Student: The target is 8-oxo-dGTP diphosphatase, with this sequence: MIRNVAIIILYDNKKRILLQHRKEDAERLPGYWGFFGGGIDEGETPEEAVRRETKEELNYELGNPKLIMVQEFKGKHHDGTKYVFVEKYNPSKKLKLCEGQGMKWVLLNETKLLKIVDHDIEVLGYIKDKF

The starting binder is an antibody Fv: VH: QVQLQQSGAELVKPGASVKISCKASGYTFPVYEINWVKQRPGKGLEWIGQIEFLNGKANYNGKFKGKATLTADKSSSTAYMQFSSLTSEDSAVYFCARERIFEPDVMTYWGQGTTLTVSS VL: DIQMTQTTSSLSASLGDRVSISCRASQDIFDDLNWYQQKPDGTVKLLIHYSDNLQSGVPSRFSGSGFGTDYSLTITNLEQEDIATYFCQQSVGDARTFGAGTKLEIK

The two are predicted to dock like this:
């Protein structure tokens, strides 16, 4: 079974990244943190998927998301490919969280204090020396 | 040290095509992009566009869509800019410049410039 | 598109002087403004990023300031090597636009 995903790293001029925070009373993975994004639909490119997911989750129109990492993985339920995009947050646009989960701008070194979903720990490791 | 070495000056006729190169060397940055900038004599700087090395995606200033084509060869760390249907208005110095991803979108390293002269 | 305006195209000053070069954006650019120096031989280098952050290796006599739509580059204790053209540039979002430049000449 193949499952491909696209995630977005929005960052700001203070070198913070935007993470999704699951509420402490969430049904699954309460209190965990991770990137916004989701599955790539049939017939979608990875960029189309990340644009759709970012609009759905944050009501935010990506301008020119840049692919920085393509990671193949073998998971418990699925093998697949993770496409990791970055974009500098445009402060003339507002973010609106459209899911019942929280969001927070965090410094990269603050992420070591957070419960991060397993799939995104590897992404954080890949970007740690790029800031 | 990161260096951007551009191909040499070009003298071409109107209607011709030209391809200018920009080779990055020195410290390797994992993922980066190259910007291209035009400067006509006595004029300011105009951003043409940028090319991403990982996926070959280009983003253009609307003024240059259809005029310039940006490509990259990640194995050689070389970016290319190709013009077609050249006119005298394309005579300029062309710079490549490198941004680091996660830098605040600044063109930190610049090539030496490539002079293009379009003359009948 | 965000337009960047440098109303002074040419500026003449003496060695040791203090000068300021102005740059105005057509809308708020949220401090996302860079300053570049182009020497007479054509070489270009970054001086200032994010309005007031001095790039490594740039002399401390250079500084930037500004807010909203109005920004400036200040050079103190002018030296002969400061003969150049200075460009501001914004990069809010994906757009990159430059001012027309200010040529600094030393008497």

Where does it sit?

Tutor: On target strands bearing Tyr11, Lys66, Ile68, Val86 and Lys88, loops around Asn13, Asn64 and Pro91, and the end of the chain from Tyr126 to Phe131. All structures and binding effects here are computed, with no experimental test behind them. Numbering is sequential along each chain. Binder residues are marked VH or VL, and the rest are the target's. Each step is compared with the template, the best design so far.

Student: Is this binder improved by leucine in place of VL Val92?

Tutor: The prediction says so, and it becomes the template. Valine in this CDR-L3 position only grazes Asn90, while leucine packs against it. The longer side chain probably fills a gap, outweighing the loss of a backbone hydrogen bond from VL Ser91 to Lys88.

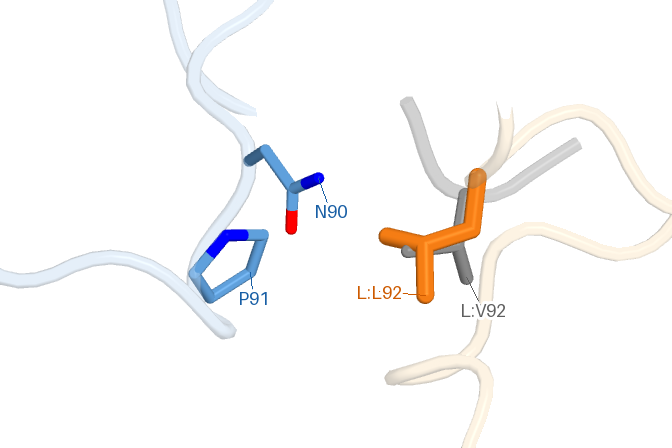
Leucine in place of VL Val92 near Asn90 and Pro91, with the old side chain gray, the new orange and target residues blue. Only one of the repeated predictions is pictured each time, with dashes for its possible hydrogen bonds; only those that persist from model to model count as bonds in the text.

Student: Would glycine in place of VH Glu103 change how it binds?

Tutor: Yes, it is predicted to bind more strongly, and glycine is carried forward. This CDR-H3 position trades a salt bridge with Lys15 for a backbone hydrogen bond to Tyr11. VH Phe29 gains packing on Lys130 and VH Ile101 on Lys66, though VH Gln50 and VH Asn59 lose hydrogen bonds to Asn64. Glycine's flexibility may let the loop settle better.

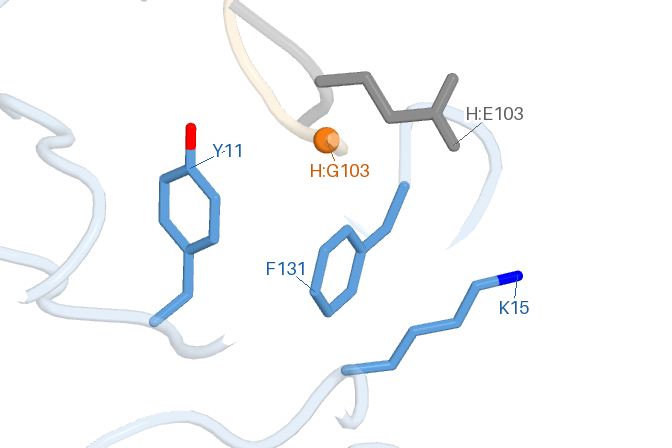
Glycine in place of VH Glu103, with Tyr11, Lys15 and Phe131.

Student: Would ordering leucine in place of VH Pro30 give me a better binder?

Tutor: No, an equivalent one is expected, so proline stays. Neither residue makes steady contact from this CDR-H1 position, so the extra hydrophobic surface seems to go unused.

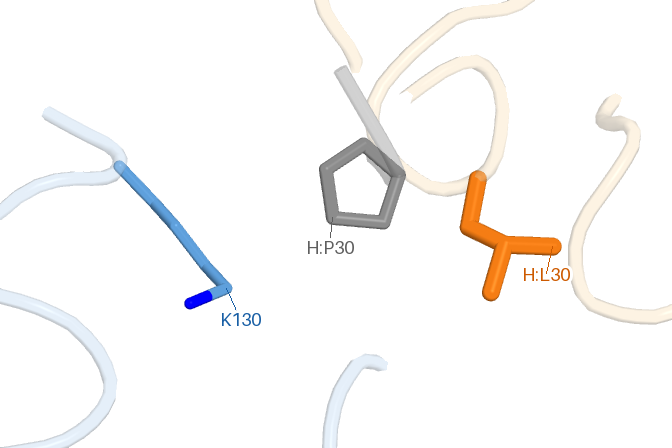
Leucine in place of VH Pro30, with Lys130.

Student: Is histidine in place of VL Asp94 an upgrade?

Tutor: No, it's a predicted downgrade. The CDR-L3 aspartate packs against Gly63 and Asn64 and hydrogen bonds to the Asn64 backbone. Histidine keeps none of this. A small hydrogen-bond acceptor apparently suits this loop, despite the like charge of Glu87 nearby.

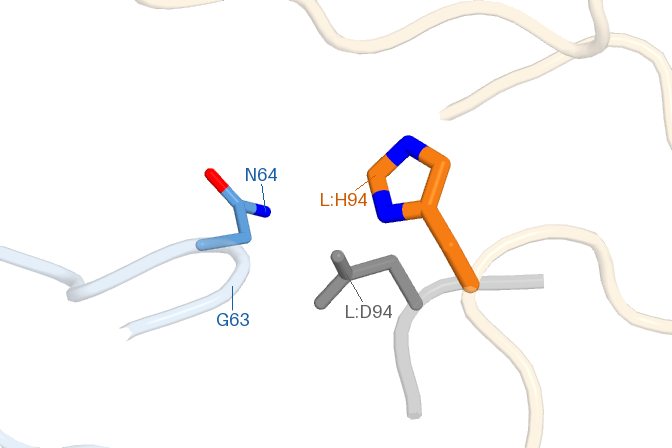
Histidine in place of VL Asp94, with Gly63 and Asn64.

Student: Is the template improved by isoleucine in place of VH Arg100?

Tutor: It appears not; modelled binding worsens. Arginine only brushes Lys130 and Phe131, and isoleucine has no steady contact. So small a change hardly explains the result, though arginine might help shape CDR-H3.

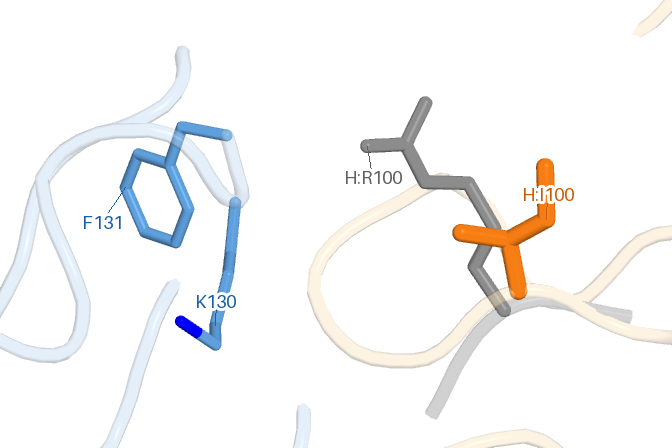
Isoleucine in place of VH Arg100, with Lys130 and Phe131.

Student: Would it bind any differently with glutamate in place of VH Leu54?

Tutor: Essentially no differently, by prediction, and leucine stays. Leucine in CDR-H2 packs on Ile68, whereas glutamate makes no lasting contact. That hydrophobic contact seems to contribute little.

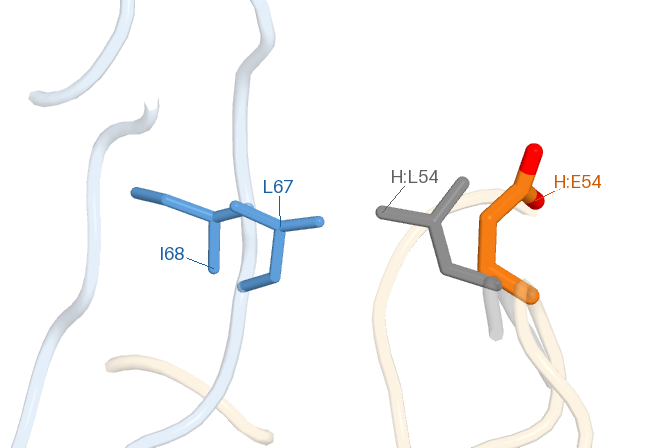
Glutamate in place of VH Leu54, with Leu67 and Ile68.

Student: Would I get a better binder with methionine in place of VL Phe30?

Tutor: No, a worse one is predicted. The CDR-L1 phenylalanine lies against Pro91 and Ser92, while methionine holds only Pro91. Aromatic rings often stack well on proline, and a flexible chain may be a poor substitute.

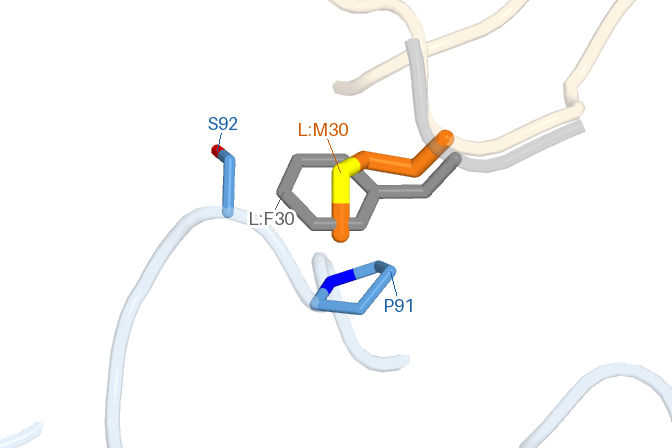
Methionine in place of VL Phe30, with Pro91 and Ser92.

Student: Is glutamine in place of VL Phe30 an upgrade?

Tutor: No, it's a large computed downgrade. Glutamine also keeps only Pro91, and VL Tyr50 loses a hydrogen bond to Asn13. Being polar as well as flexible, glutamine probably covers the proline less well than methionine.

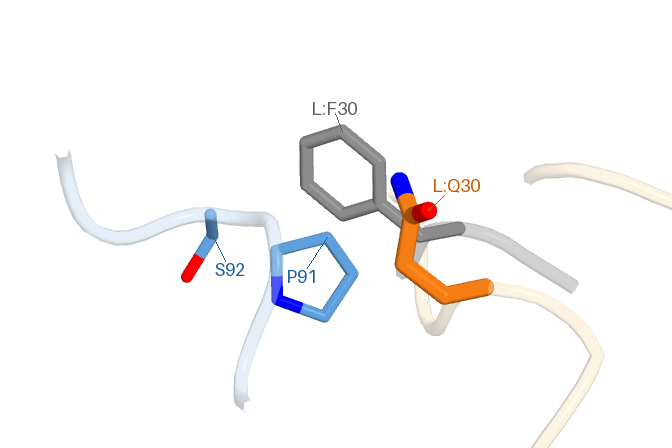
Glutamine in place of VL Phe30, with Pro91 and Ser92.

Student: Does threonine in place of VL Asp32 improve it?

Tutor: It appears not; predicted binding weakens. This CDR-L1 aspartate forms a salt bridge with Lys88, and neutral threonine has no steady contact. VL Tyr50 shifts its hydrogen bond from Asn13 to Lys88, which apparently cannot replace the charge pair.

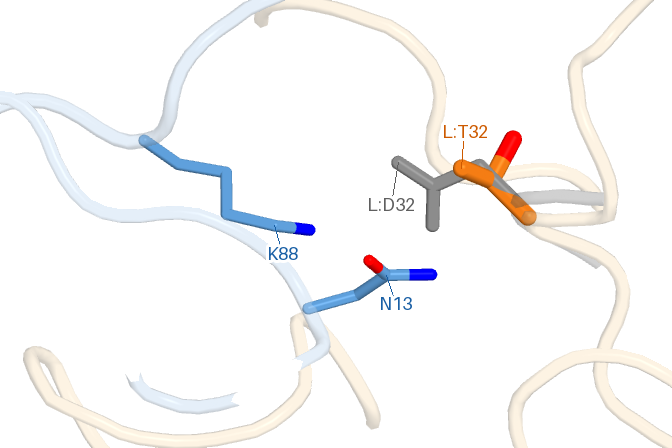
Threonine in place of VL Asp32, with Asn13 and Lys88.

Student: Would tryptophan in place of VH Ile101 make a difference to binding?

Tutor: Yes, it is expected to bind far more weakly. Isoleucine packs on Lys66 and its backbone hydrogen bonds to Tyr11. Tryptophan gives up both and rests against Lys130, while VH Gln50 loses a hydrogen bond to Lys66. The large ring probably doesn't fit and displaces CDR-H3.

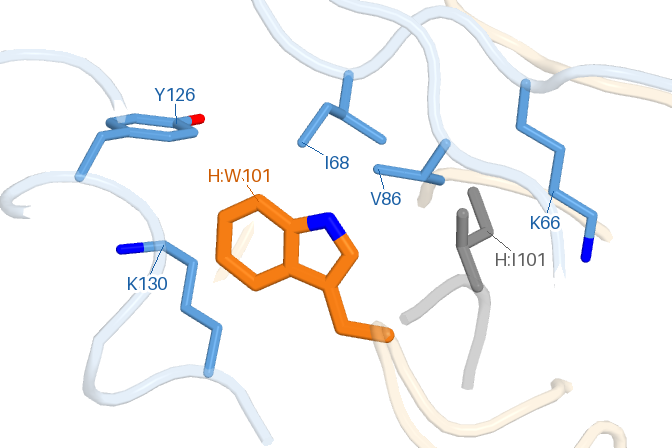
Tryptophan in place of VH Ile101, with Lys66, Ile68, Val86, Tyr126 and Lys130.

Student: Would ordering proline in place of VH Glu33 get me a better binder?

Tutor: Yes, a better one is predicted, and it becomes the template. Glutamate in CDR-H1 packs on Lys66 and forms a salt bridge with it; proline keeps just the packing. VH Val31 and VH Tyr32 now meet Phe131, and VH Asn55 meets Leu67. CDR-H3 gives up some contacts: VH Ile101 with Lys66, VH Phe102 with Lys130, and the VH Gly103 hydrogen bond to Tyr11. Proline may hold CDR-H1 in a shape worth more than these losses.

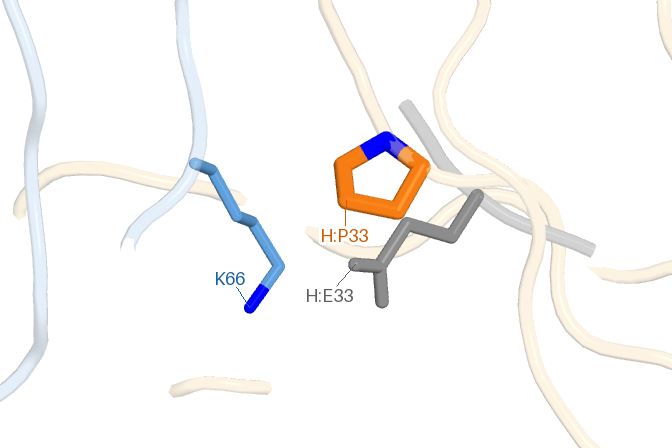
Proline in place of VH Glu33, with Lys66.

Student: Is histidine in place of VL Phe30 an upgrade?

Tutor: No, it's a sideways move in the prediction, so phenylalanine stays. Histidine keeps Pro91 and loses Ser92, just as methionine and glutamine do, so losing Ser92 alone doesn't explain their decline. Although the template has changed, the comparison suggests that a flat ring against Pro91 is what matters.

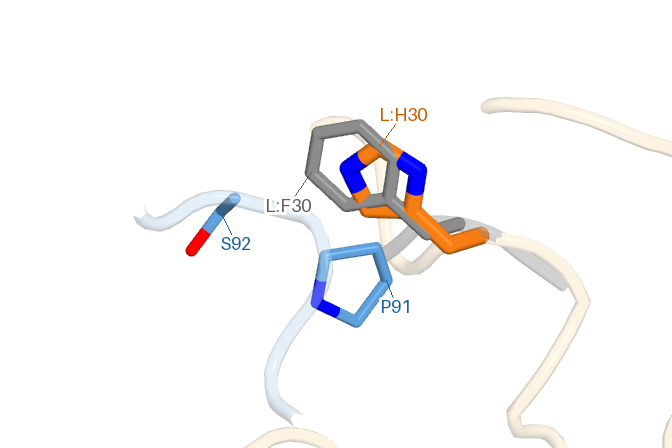
Histidine in place of VL Phe30, with Pro91 and Ser92.

Student: Is the binder improved by leucine in place of VH Phe102?

Tutor: It appears not; predicted binding is about the same, and the template stands. This CDR-H3 phenylalanine sits among Tyr11, Ile17, Ile68, Val86, Leu108, Ile127 and Phe131. Leucine loses Ile17, Ile68 and Leu108 but adds Lys130 and a backbone hydrogen bond to Tyr11. Elsewhere, VH Ile101 leaves Tyr11 and VL Leu92 leaves Pro91. This hydrophobic pocket seems not to require a ring.

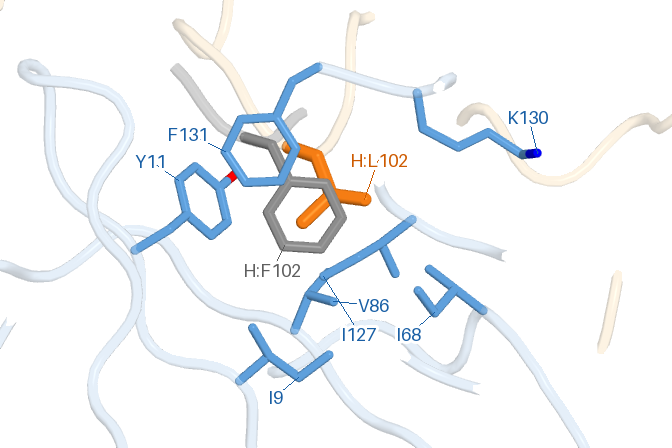
Leucine in place of VH Phe102, with Ile9, Tyr11, Ile68, Val86, Ile127, Lys130 and Phe131.

Student: Would leucine in place of VL Asp32 alter binding?

Tutor: Yes, modelled binding is far weaker. Leucine packs on Pro91 but forfeits the Lys88 salt bridge. VH Val31 and VH Tyr32 also leave Phe131, while CDR-H3 rearranges, gaining packing on Ile68 and Lys130. Together with threonine, this suggests that Lys88 needs a negative partner here.

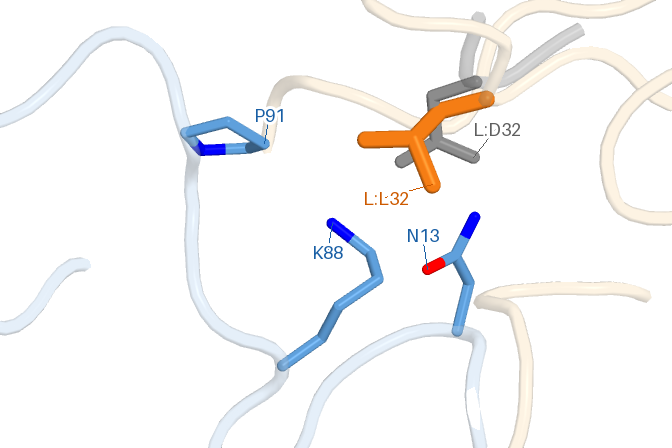
Leucine in place of VL Asp32, with Asn13, Lys88 and Pro91.

Student: Would I have a better binder with tyrosine in place of VH Glu52?

Tutor: No, a comparable one is predicted, so glutamate stays. Both pack on Lys66 from CDR-H2, though with tyrosine VH Lys57 loses its hydrogen bond to the Pro65 backbone. The negative charge looks dispensable here.

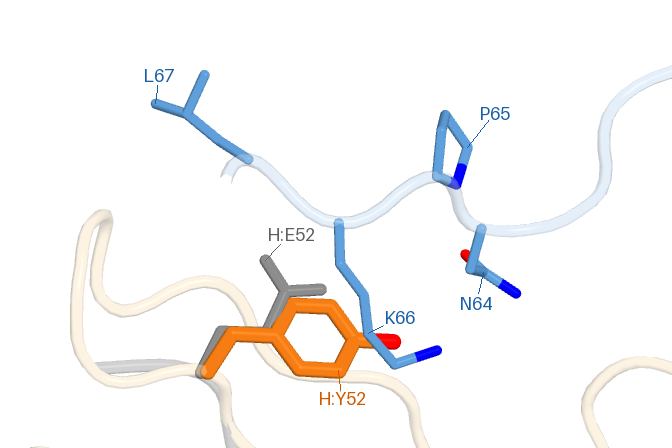
Tyrosine in place of VH Glu52, with Asn64, Pro65, Lys66 and Leu67.

Student: Is tyrosine in place of VH Phe102 an upgrade?

Tutor: No, it's a computed sideways move, and phenylalanine remains. Tyrosine keeps Tyr11, Ile17, Ile127 and Phe131, packs on Lys15 and hydrogen bonds to its backbone. It loses Ile68, Val86 and Leu108, and VH Ile101 leaves Tyr11. The new polar contact may offset the lost packing.

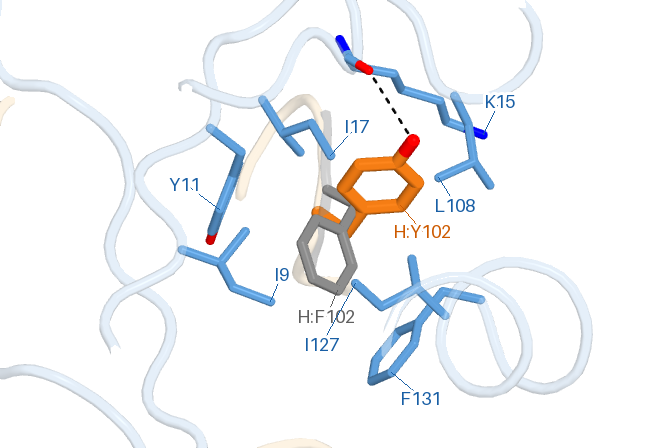
Tyrosine in place of VH Phe102, with Ile9, Tyr11, Lys15, Ile17, Leu108, Ile127 and Phe131.

Student: Which design is best overall?

Tutor: The one carrying the mutations to VL Leu92, VH Gly103 and VH Pro33. It is predicted to bind far better than the start, with a confidently modelled interface. Its sequence is: VH: QVQLQQSGAELVKPGASVKISCKASGYTFPVYPINWVKQRPGKGLEWIGQIEFLNGKANYNGKFKGKATLTADKSSSTAYMQFSSLTSEDSAVYFCARERIFGPDVMTYWGQGTTLTVSS VL: DIQMTQTTSSLSASLGDRVSISCRASQDIFDDLNWYQQKPDGTVKLLIHYSDNLQSGVPSRFSGSGFGTDYSLTITNLEQEDIATYFCQQSLGDARTFGAGTKLEIK

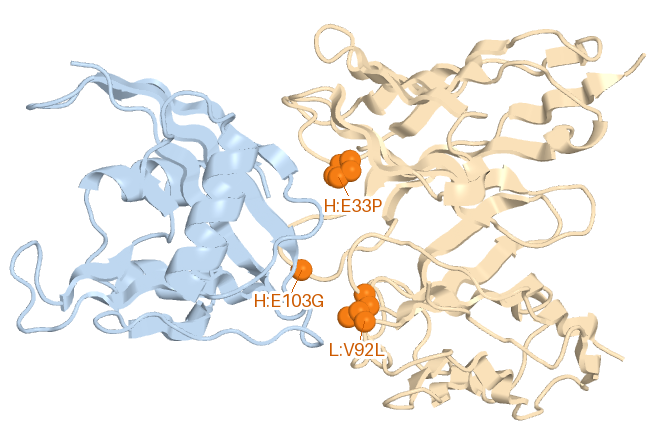
The final complex, target pale blue and binder pale orange, with side chains that differ from the start as orange spheres.

Student: So what does this target want from a binder?

Tutor: The predictions favor a hydrophobic side chain at VH 102, in the pocket lined by Tyr11, Ile127 and Phe131, where phenylalanine, leucine and tyrosine fare alike. Around it they favor arginine at VH 100, isoleucine at VH 101 and glycine at VH 103, with proline at VH 33 against Lys66. On VL they favor aspartate at 32 for Lys88, a flat ring at 30 for Pro91, leucine at 92 for Asn90, and aspartate at 94 for the Asn64 backbone.

They argue against a neutral residue at VL 32, flexible chains at VL 30, histidine at VL 94, isoleucine at VH 100 and tryptophan's bulk at VH 101. VH 30, 52 and 54 tolerate the mutations tried. Salt bridges are not interchangeable: the one from VL Asp32 to Lys88 looks worth protecting, while predicted binding improves with the mutations that remove those to Lys15 and Lys66.